# Minibinder variants against a Streptomyces membrane protein

The target is a membrane protein from Streptomyces, possibly a single domain of it.

Target sequence: MPGHEAPADAAPSPLPAETALPSSAPGAAGSGTPTLAHPFRGSPALAWGDGADAIELPRAEAVGGLGADDVALALRRTKDFLIATNLDPAVLQGAQPTAAMALLDPKQPGTLPRLRRSLSDPDRDHDPLNLVTRFDPAEVRPAGGTVKVRGHMTFAAGQPGQVRVHADYTFVYPLVRAGAGADDDAPVARTVVRRELTMNLVDPVRWKATPGKLAIERYSSDTYNNECDVHDGYAHPVFPGTGPTGAPATGAAVDPYDRSRSLEGRKPDGCGVVTRT

Starting binder sequence: MSKNYKFIPSPIADDLKDGEDGPIPVERKLADGEVKLQMGTAIHENGVWWITYLTKDKDGEDVEVREDFGSDKEAFLAAVKNSSDELEDDDE

Predicted complex (target, then binder):
């Protein structure tokens, strides 16, 4: 009955790629408190893929009057957008997401100005976290170099000469306080972000559009394990053992790892407590 | 509203939730009679609906137009469905 669980030297094999919404939340994760050396200990995400490699593109095929090469470009550019908004280390620490903005079509009026407004002067109604994950480098820094990622990407024909790419991904970010040293007993928090994103690419012969640039059709996101009612444009993770420091949570407890239902059509009803990270 | 544009309704425009935006395709009739698509944007934010799209100024340069509907969702939906039933030549 003593602790003969000494060699946990093998992480579980990564799960097979997700190709559609799963039917249920993942089961119980292993036990244990995360540490700087093992930032995903006790998380369902331990079995997930790492960073950009977890964003696997479906095989491109011609749709909607666009050839397979154009569809492949739309898929690649959507992945590049997700990388630039959720995985870029500089952006995660507050840098401007210039690579992501460069992927968007400036001939789609409104989109870039609204994103820039949210980044420069965030408030309750102009929240850059709807598209971009950002942490305040004065508050937190990454615990290790890995973000765990799980989700899937699909595509379909849209309007004539248009492809729609739908991406639905969850990102798990382990963090320590900015002042933490290298000691493995520093508390680790995990922020979980779910993003649903529909992007368009169009045939520039038929459309007045900048070739190869994306239009944003729809986006939905939830940021979990986060301080409530703080609208400064940064995610503020809640650390274990210290309790929340912001406004009290008001929603029902939620499982951020439950990917069985789309975010679309859901109305935010306040800041919820998570059942796990 | 510009007479040289016709909005093409999309499923997103009918059900645009607060904090969402999305493309609204616009048909534009050029001076030579050619019809071409362009991307506009419909926005619902803080109970306000509005649409942006490009038109041309007197020098032929693209300029952004914003049409505000305030809190009047029905006016927004009517504009998306029925604006520019007749396309005319591009006057700017």
């Amino acid at each position: 009955m003593p602790g003969h669980e000494a060699p946990a030297d093998a992480a579980p094999s990564p799960l097979p790629a997700e190709t559609a919404l799963p039917s249920s939340a993942p089961g119980a994760a292993g036990s244990g408190t995360p540490t700087l050396a093992h930032p995903f200990r006790g998380s369902p995400a331990l079995a997930w893929g790492d960073g950009a490699d977890a964003i696997e593109l479906p095989r491109a095929e011609a749709v909607g009057g666009l050839g397979a090469d154009d569809v492949a470009l739309a898929l690649r550019r959507t992945k590049d957008f997700l990388i630039a908004t959720n995985l870029d280390p500089a952006v995660l620490q507050g840098a401007q997401p210039t690579a992501a903005m460069a992927l968007l079509d400036p001939k789609q009026p409104g989109t870039l100005p609204r994103l820039r407004r949210s980044l420069s002067d965030p408030d309750r109604d102009h929240d850059p976290l709807n598209l971009v994950t950002r942490f305040d480098p004065a508050e937190v820094r990454p615990a290790g170099g890995t973000v765990k990622v799980r989700g899937h990407m699909t595509f379909a024909a849209g309007q004539p000469g248009q492809v729609r790419v739908h991406a639905d991904y969850t990102f798990v970010y382990p963090l320590v306080r900015a002042g933490a040293g290298a000691d493995d007993d520093a508390p680790v928090a995990r922020t979980v972000v779910r993003r649903e994103l529909t992007m368009n690419l169009v045939d520039p012969v038929r459309w007045k559009a900048t070739p190869g640039k994306l239009a944003i059709e729809r986006y939905s996101s939830d940021t979990y394990n986060n301080e409530c009612d703080v609208h400064d444009g940064y995610a503020h993770p809640v650390f274990p053992g210290t309790g929340p420091t912001g406004a009290p949570a008001t929603g029902a407890a939620v499982d951020p790892y439950d990917r069985s239902r789309s975010l679309e059509g859901r109305k935010p009803d306040g800041c919820g407590v998570v059942t796990r990270t | 509203m510009s007479k040289n544009y016709k909005f093409i309704p999309s499923p997103i425009a009918d059900d645009l939730k607060d904090g969402e935006d999305g493309p609204i395709p616009v048909e534009r009739k050029l001076a030579d009679g050619e019809v071409k698509l362009q991307m506009g944007t419909a926005i619902h934010e803080n109970g306000v609906w509005w649409i942006t799209y490009l038109t041309k100024d007197k020098d032929g340069e693209d300029v952004e137009v914003r049409e505000d509907f305030g809190s009047d969702k029905e006016a927004f939906l009517a504009a998306v469905k029925n604006s520019s039933d007749e396309l005319e030549d591009d006057d700017e």

All structures and binding outcomes described here are computed, not measured.

## G22->R

The G22->R variant outperforms the starting design in silico and becomes the incumbent. In the binder's second strand, glycine only grazes target Q108, I216 and E217, whereas arginine lies against target R218. The added packing may outweigh the repulsion between like charges. Elsewhere, binder I8 gains contact with target Q159, and binder I12 loses target E217.

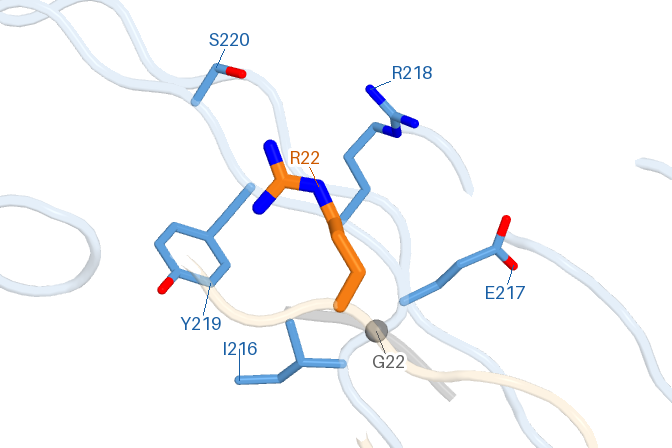
G22->R near target I216 through S220, with the old side chain in gray, the new one in orange and target residues in blue. In every panel, a dashed line is a polar contact in that particular model; only those that persist from model to model count as bonds in the text.

## K56->E

K56->E is predicted to be beneficial and is carried forward. The original lysine, in the binder's fourth strand, holds a positive charge close to target K208. Glutamate turns that repulsion into a salt bridge, which probably explains the gain, even though binder R22 no longer rests against target R218.

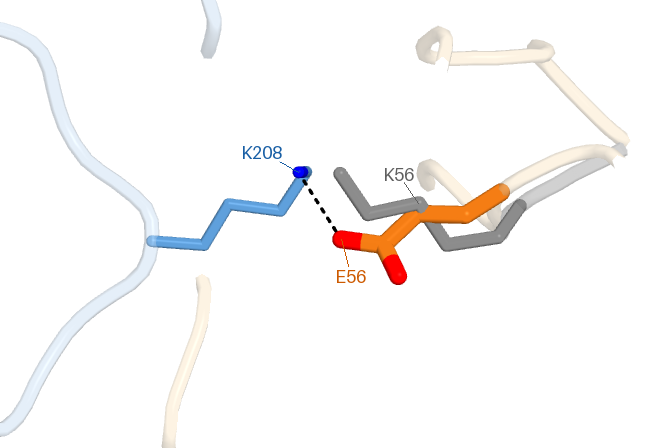
K56->E beside target K208.

## K36->F/L54->I

The calculation strongly disfavors K36->F/L54->I, so the incumbent stands. Binder K36, in the third strand, lies along target R206 and W207, while phenylalanine contacts target K208 instead. In the fourth strand, binder L54 sits against target K107 and K208, but the beta-branched isoleucine only brushes K107. Binder M39 picks up target A215. Lost packing at either substituted position could be responsible, and their effects cannot be separated.

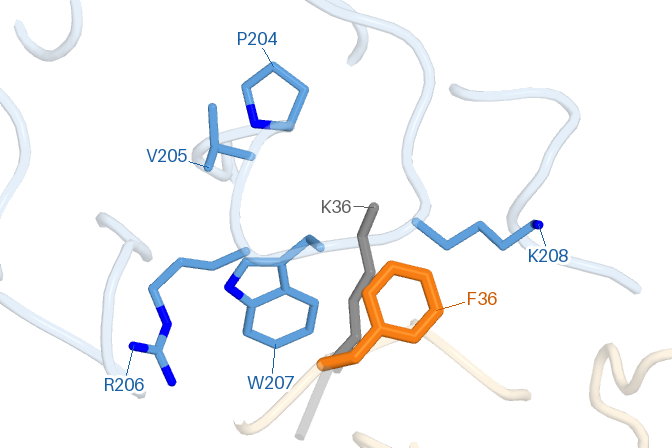
K36->F with target P204 through K208.

## D21->T

D21->T is predicted to be neutral and is not kept. Aspartate in the binder's second strand both touches target R114 and forms a salt bridge with it. Threonine retains only the packing, and binder I43 also loses contact with that arginine. The salt bridge appears dispensable in this background, perhaps because binder E45 can pair with the same residue.

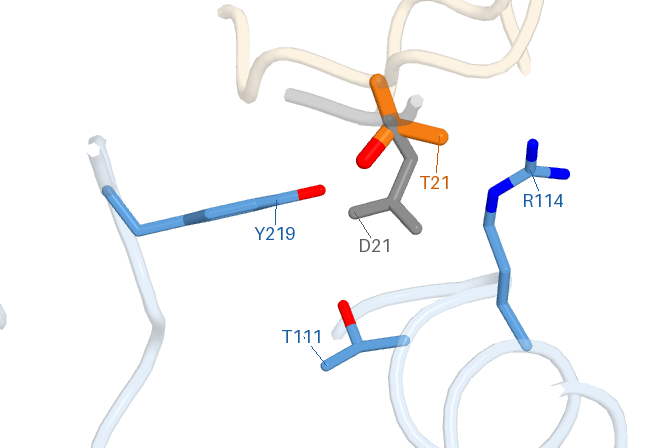
D21->T among target T111, R114 and Y219.

## Q38->N

Q38->N performs about as well as the incumbent in silico, and glutamine stays. Binder Q38, in the third strand, leans on target K208, while the shorter asparagine hydrogen-bonds to the backbone of target K107 and K208. Binder K36 gains a hydrogen bond to the target P204 backbone, and binder M39 trades target W207 for A215. The new polar contacts may simply offset the lost packing.

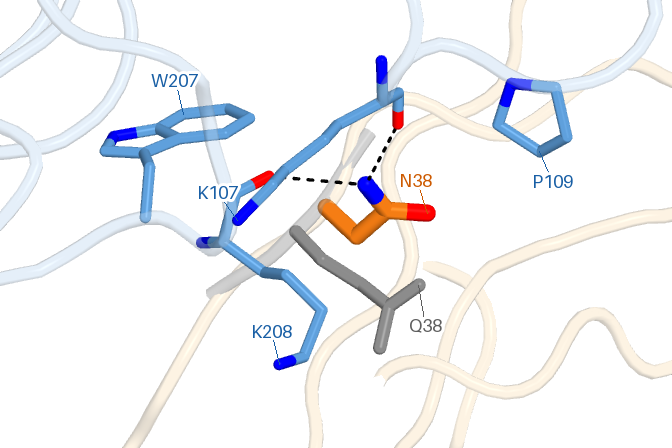
Q38->N with target K107, P109, W207 and K208.

## M39->Q

The calculation is indifferent to M39->Q, which is set aside. Methionine in the binder's third strand nestles against target Q108 and W207. Glutamine keeps these contacts, reaches target A215 and hydrogen-bonds to target N200, while binder Q38 loses target K208. An amide must shed water to enter an interface, a cost that could cancel the value of its hydrogen bond.

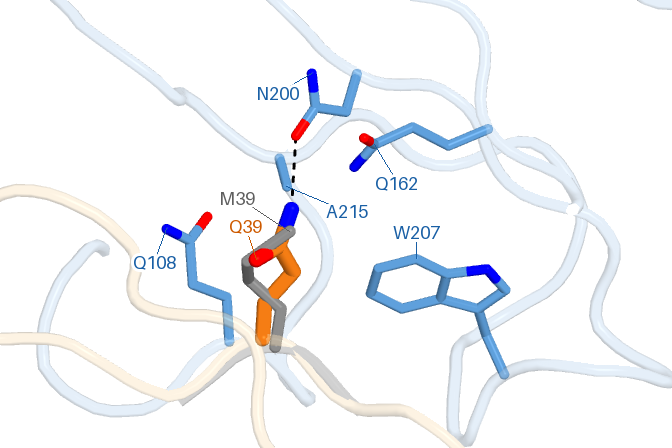
M39->Q among target Q108, Q162, N200, W207 and A215.

## D62->Y

D62->Y underperforms the incumbent by a wide margin in silico and is dropped. From the binder's fifth strand, aspartate forms salt bridges with target K107 and K208. Tyrosine touches and hydrogen-bonds to K107 but offers neither lysine a countercharge, a likely source of the penalty.

The change also spreads. Binder K36 loses target R206 and W207, binder I43 loses target R114, and binder R28 approaches the like-charged target K208. New packing by binder R22 and P25 does not appear to compensate.

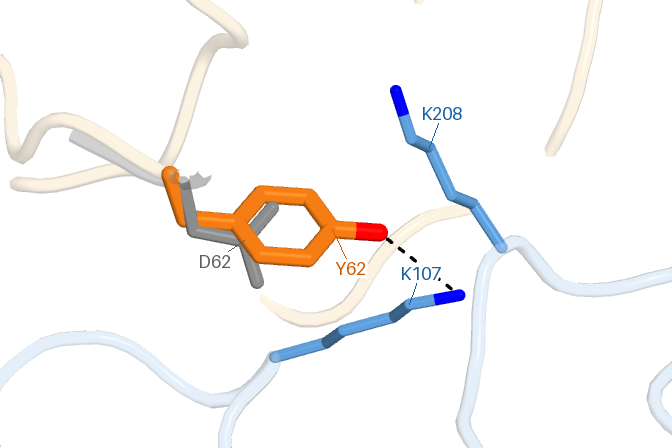
D62->Y near target K107 and K208, with the old binder superimposed on the new pose.

## L54->D

L54->D is predicted to be deleterious, so leucine remains. An acid might seem suited to target K107 and K208, but aspartate gives up leucine's packing against them and scarcely reaches K208. The salt bridges from binder E56 to target K208 and from binder D62 to target K107 also disappear, as does the contact of binder T52 with target P109. Position 54 seems to serve as a nonpolar surface for the lysines' hydrocarbon stems, and another carboxylate may unsettle the neighboring acids.

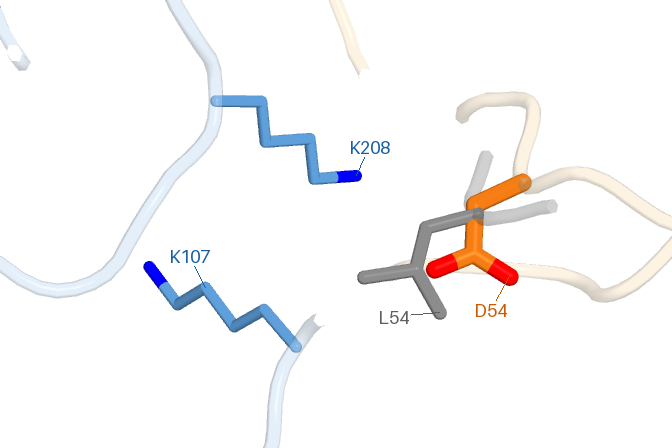
L54->D beside target K107 and K208.

## P23->A

The calculation favors P23->A, and this variant becomes the incumbent. Proline in the binder's second strand contacts target I216 and E217 but has no backbone NH to donate. Alanine has one, and it makes a backbone-to-backbone hydrogen bond with E217, in a target strand, while still touching that residue. This strand pairing plausibly drives the gain. Nearby, binder D21 adds hydrogen bonds to target T111 and Y219, although binder K36 and L54 lose target W207 and K208, respectively.

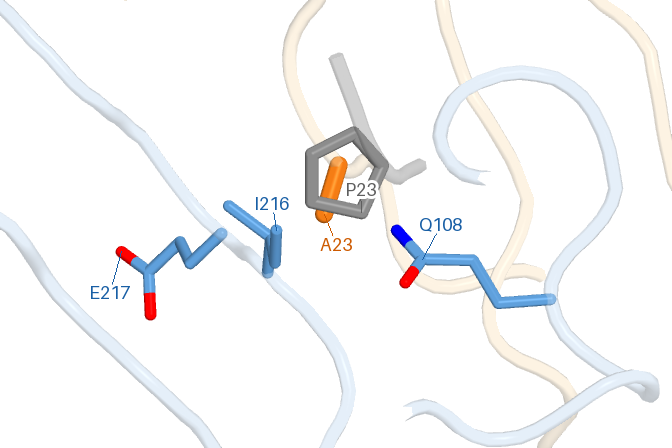
P23->A with target Q108, I216 and E217.

## I12->N

I12->N makes no appreciable difference in silico and is not adopted here. In the incumbent, this binder loop isoleucine has no consistent partner on the target, and asparagine only skims target R218. Binder K36 regains target W207, but position 12 itself seems too peripheral to matter much.

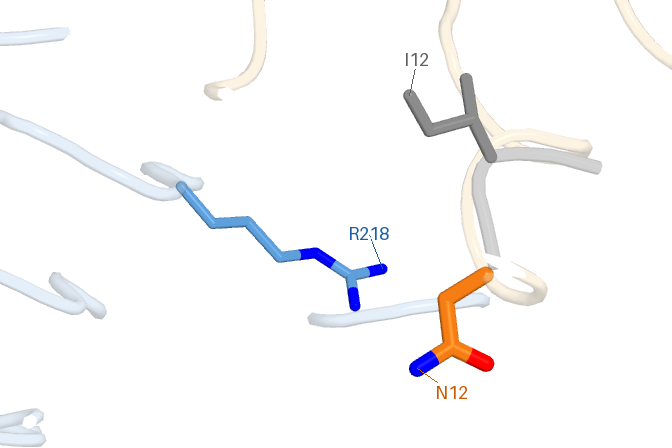
I12->N near target R218.

## E45->Q

The predicted effect of E45->Q is neutral, leaving the incumbent in place. Glutamate in the binder's third strand forms a salt bridge with target R114 and a hydrogen bond with target H126. Glutamine instead hydrogen-bonds to R114 and the target D125 backbone, and binder D18 is no longer close to the like charge of D125. One polar arrangement apparently substitutes for the other.

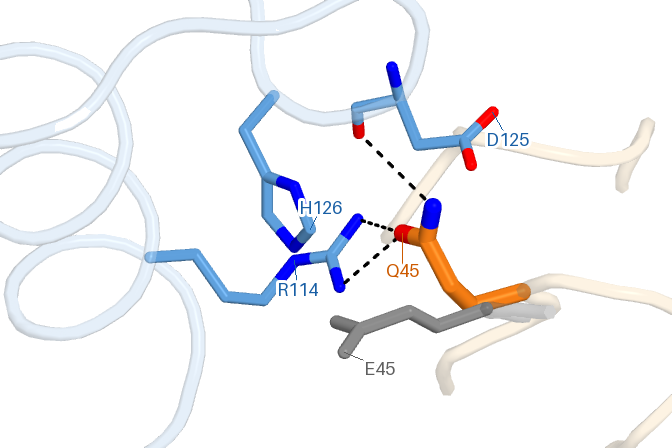
E45->Q among target R114, D125 and H126.

## I12->N/R28->I

I12->N/R28->I outperforms the incumbent in silico, and both substitutions are carried forward. Binder N12 again makes only glancing contact with target R218. In the second strand, binder R28 has no persistent target contact, whereas isoleucine settles against target K208. Binder L54 also regains K208, and binder D21 adds a backbone hydrogen bond to target Y219, while some packing at target G110 and T111 is lost.

Because I12->N alone is predicted to be neutral in the same background, R28->I is the likelier contributor. It may help by replacing a positive charge with nonpolar surface beside the target lysine.

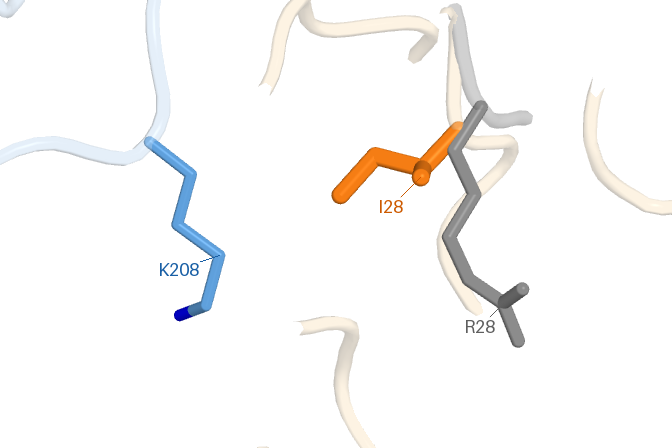
R28->I beside target K208.

## L37->M

L37->M comes out level with the incumbent in the calculation and is not retained. Both residues, in the binder's third strand, form backbone hydrogen bonds with target R206 and K208 and touch target W207. Methionine also reaches target Q159, while binder D15 and K17 lose hydrogen bonds to the target backbone at G265 and R266. The preserved main-chain pairing may matter more than the choice between these hydrophobic side chains.

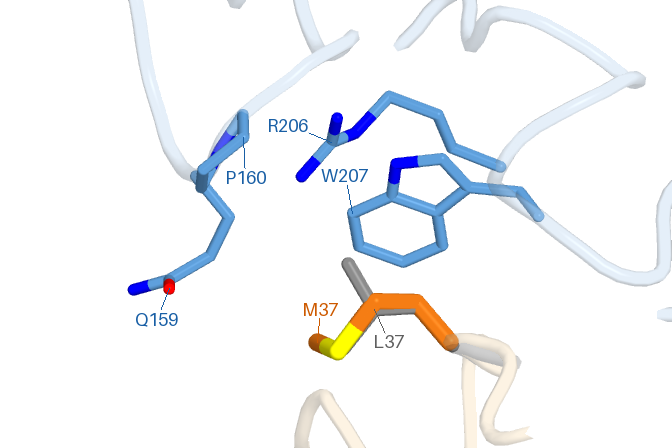
L37->M with target Q159, P160, R206 and W207.

## D18->K

D18->K is neither favored nor disfavored by the calculation, and aspartate stays. This binder loop residue sits near the like-charged target D125. Lysine removes the repulsion and touches D125 without forming a salt bridge, while binder D15 gains packing against target G265. The contacts look better and do not explain the flat result.

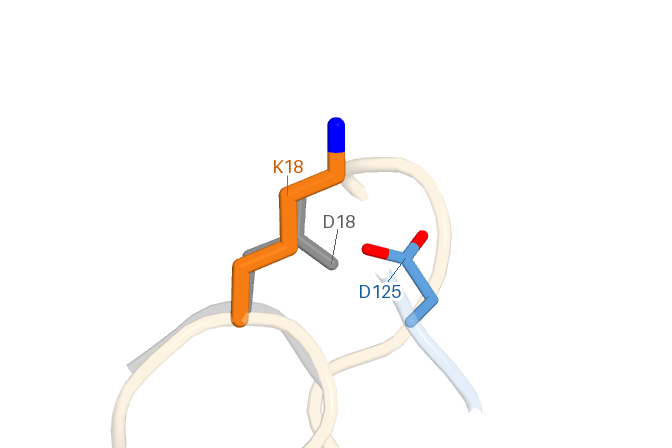
D18->K near target D125.

## E64->K

E64->K is predicted to be neutral, so the incumbent is unchanged. In the binder's fifth strand, either side chain rests against target P109, suggesting that the contact uses the hydrocarbon portion regardless of charge. Binder D21 loses its backbone hydrogen bond to target Y219 at no evident cost.

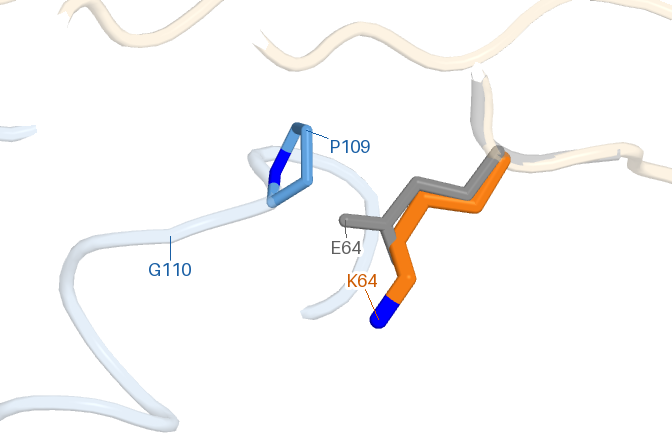
E64->K beside target P109 and G110.

## E56->D

E56->D roughly matches the incumbent in silico and is not taken up. Binder E56 lies against target K208 and forms a salt bridge with it, whereas the shorter aspartate hardly makes contact. Binder K17 also loses its hydrogen bond to the target R266 backbone. The predicted benefit of K56->E may therefore owe more to replacing a repulsive charge with a complementary one than to the salt bridge itself.

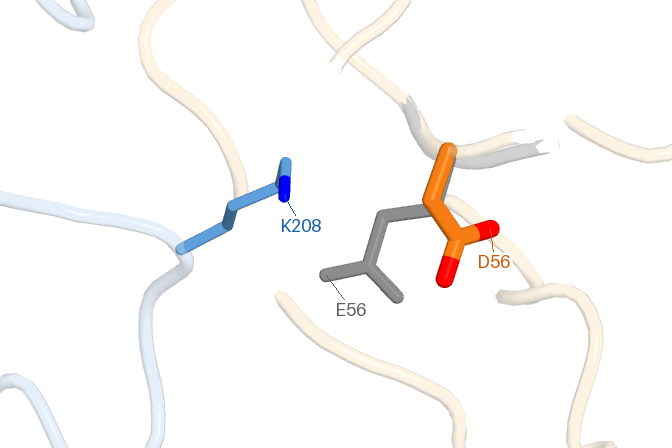
E56->D beside target K208.

## I12->N/G22->R/P23->A/R28->I/K56->E

The best design overall carries I12->N/G22->R/P23->A/R28->I/K56->E. It far outperforms the starting design in silico, and its interface is predicted with confidence.

Final binder sequence: MSKNYKFIPSPNADDLKDGEDRAIPVEIKLADGEVKLQMGTAIHENGVWWITYLTEDKDGEDVEVREDFGSDKEAFLAAVKNSSDELEDDDE

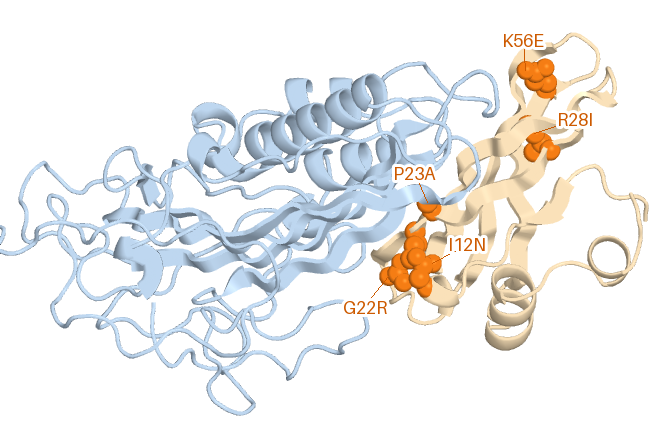
The whole final complex, with the target in pale blue, the binder in pale orange and side chains that differ from the start as orange spheres.

## What the target wants from a binder

Around target K107 and K208, the predictions favor acids combined with nonpolar packing: aspartate at binder position 62, either acid at 56, leucine at 54 and probably isoleucine at 28. They also favor backbone pairing, from binder L37 to target R206 and K208 and from binder A23 to target E217. Arginine is preferred over glycine at binder position 22, despite the nearby target R218. The individual substitutions tried at binder positions 12, 18, 21, 37, 38, 39, 45 and 64 are tolerated without predicted gain.

On the binder, the calculations argue against lysine at 56, tyrosine at 62, aspartate at 54, proline at 23 and the combination K36->F/L54->I. They favor complementing the target's lysines with negative charge, provided the nonpolar surface beside those lysines stays intact.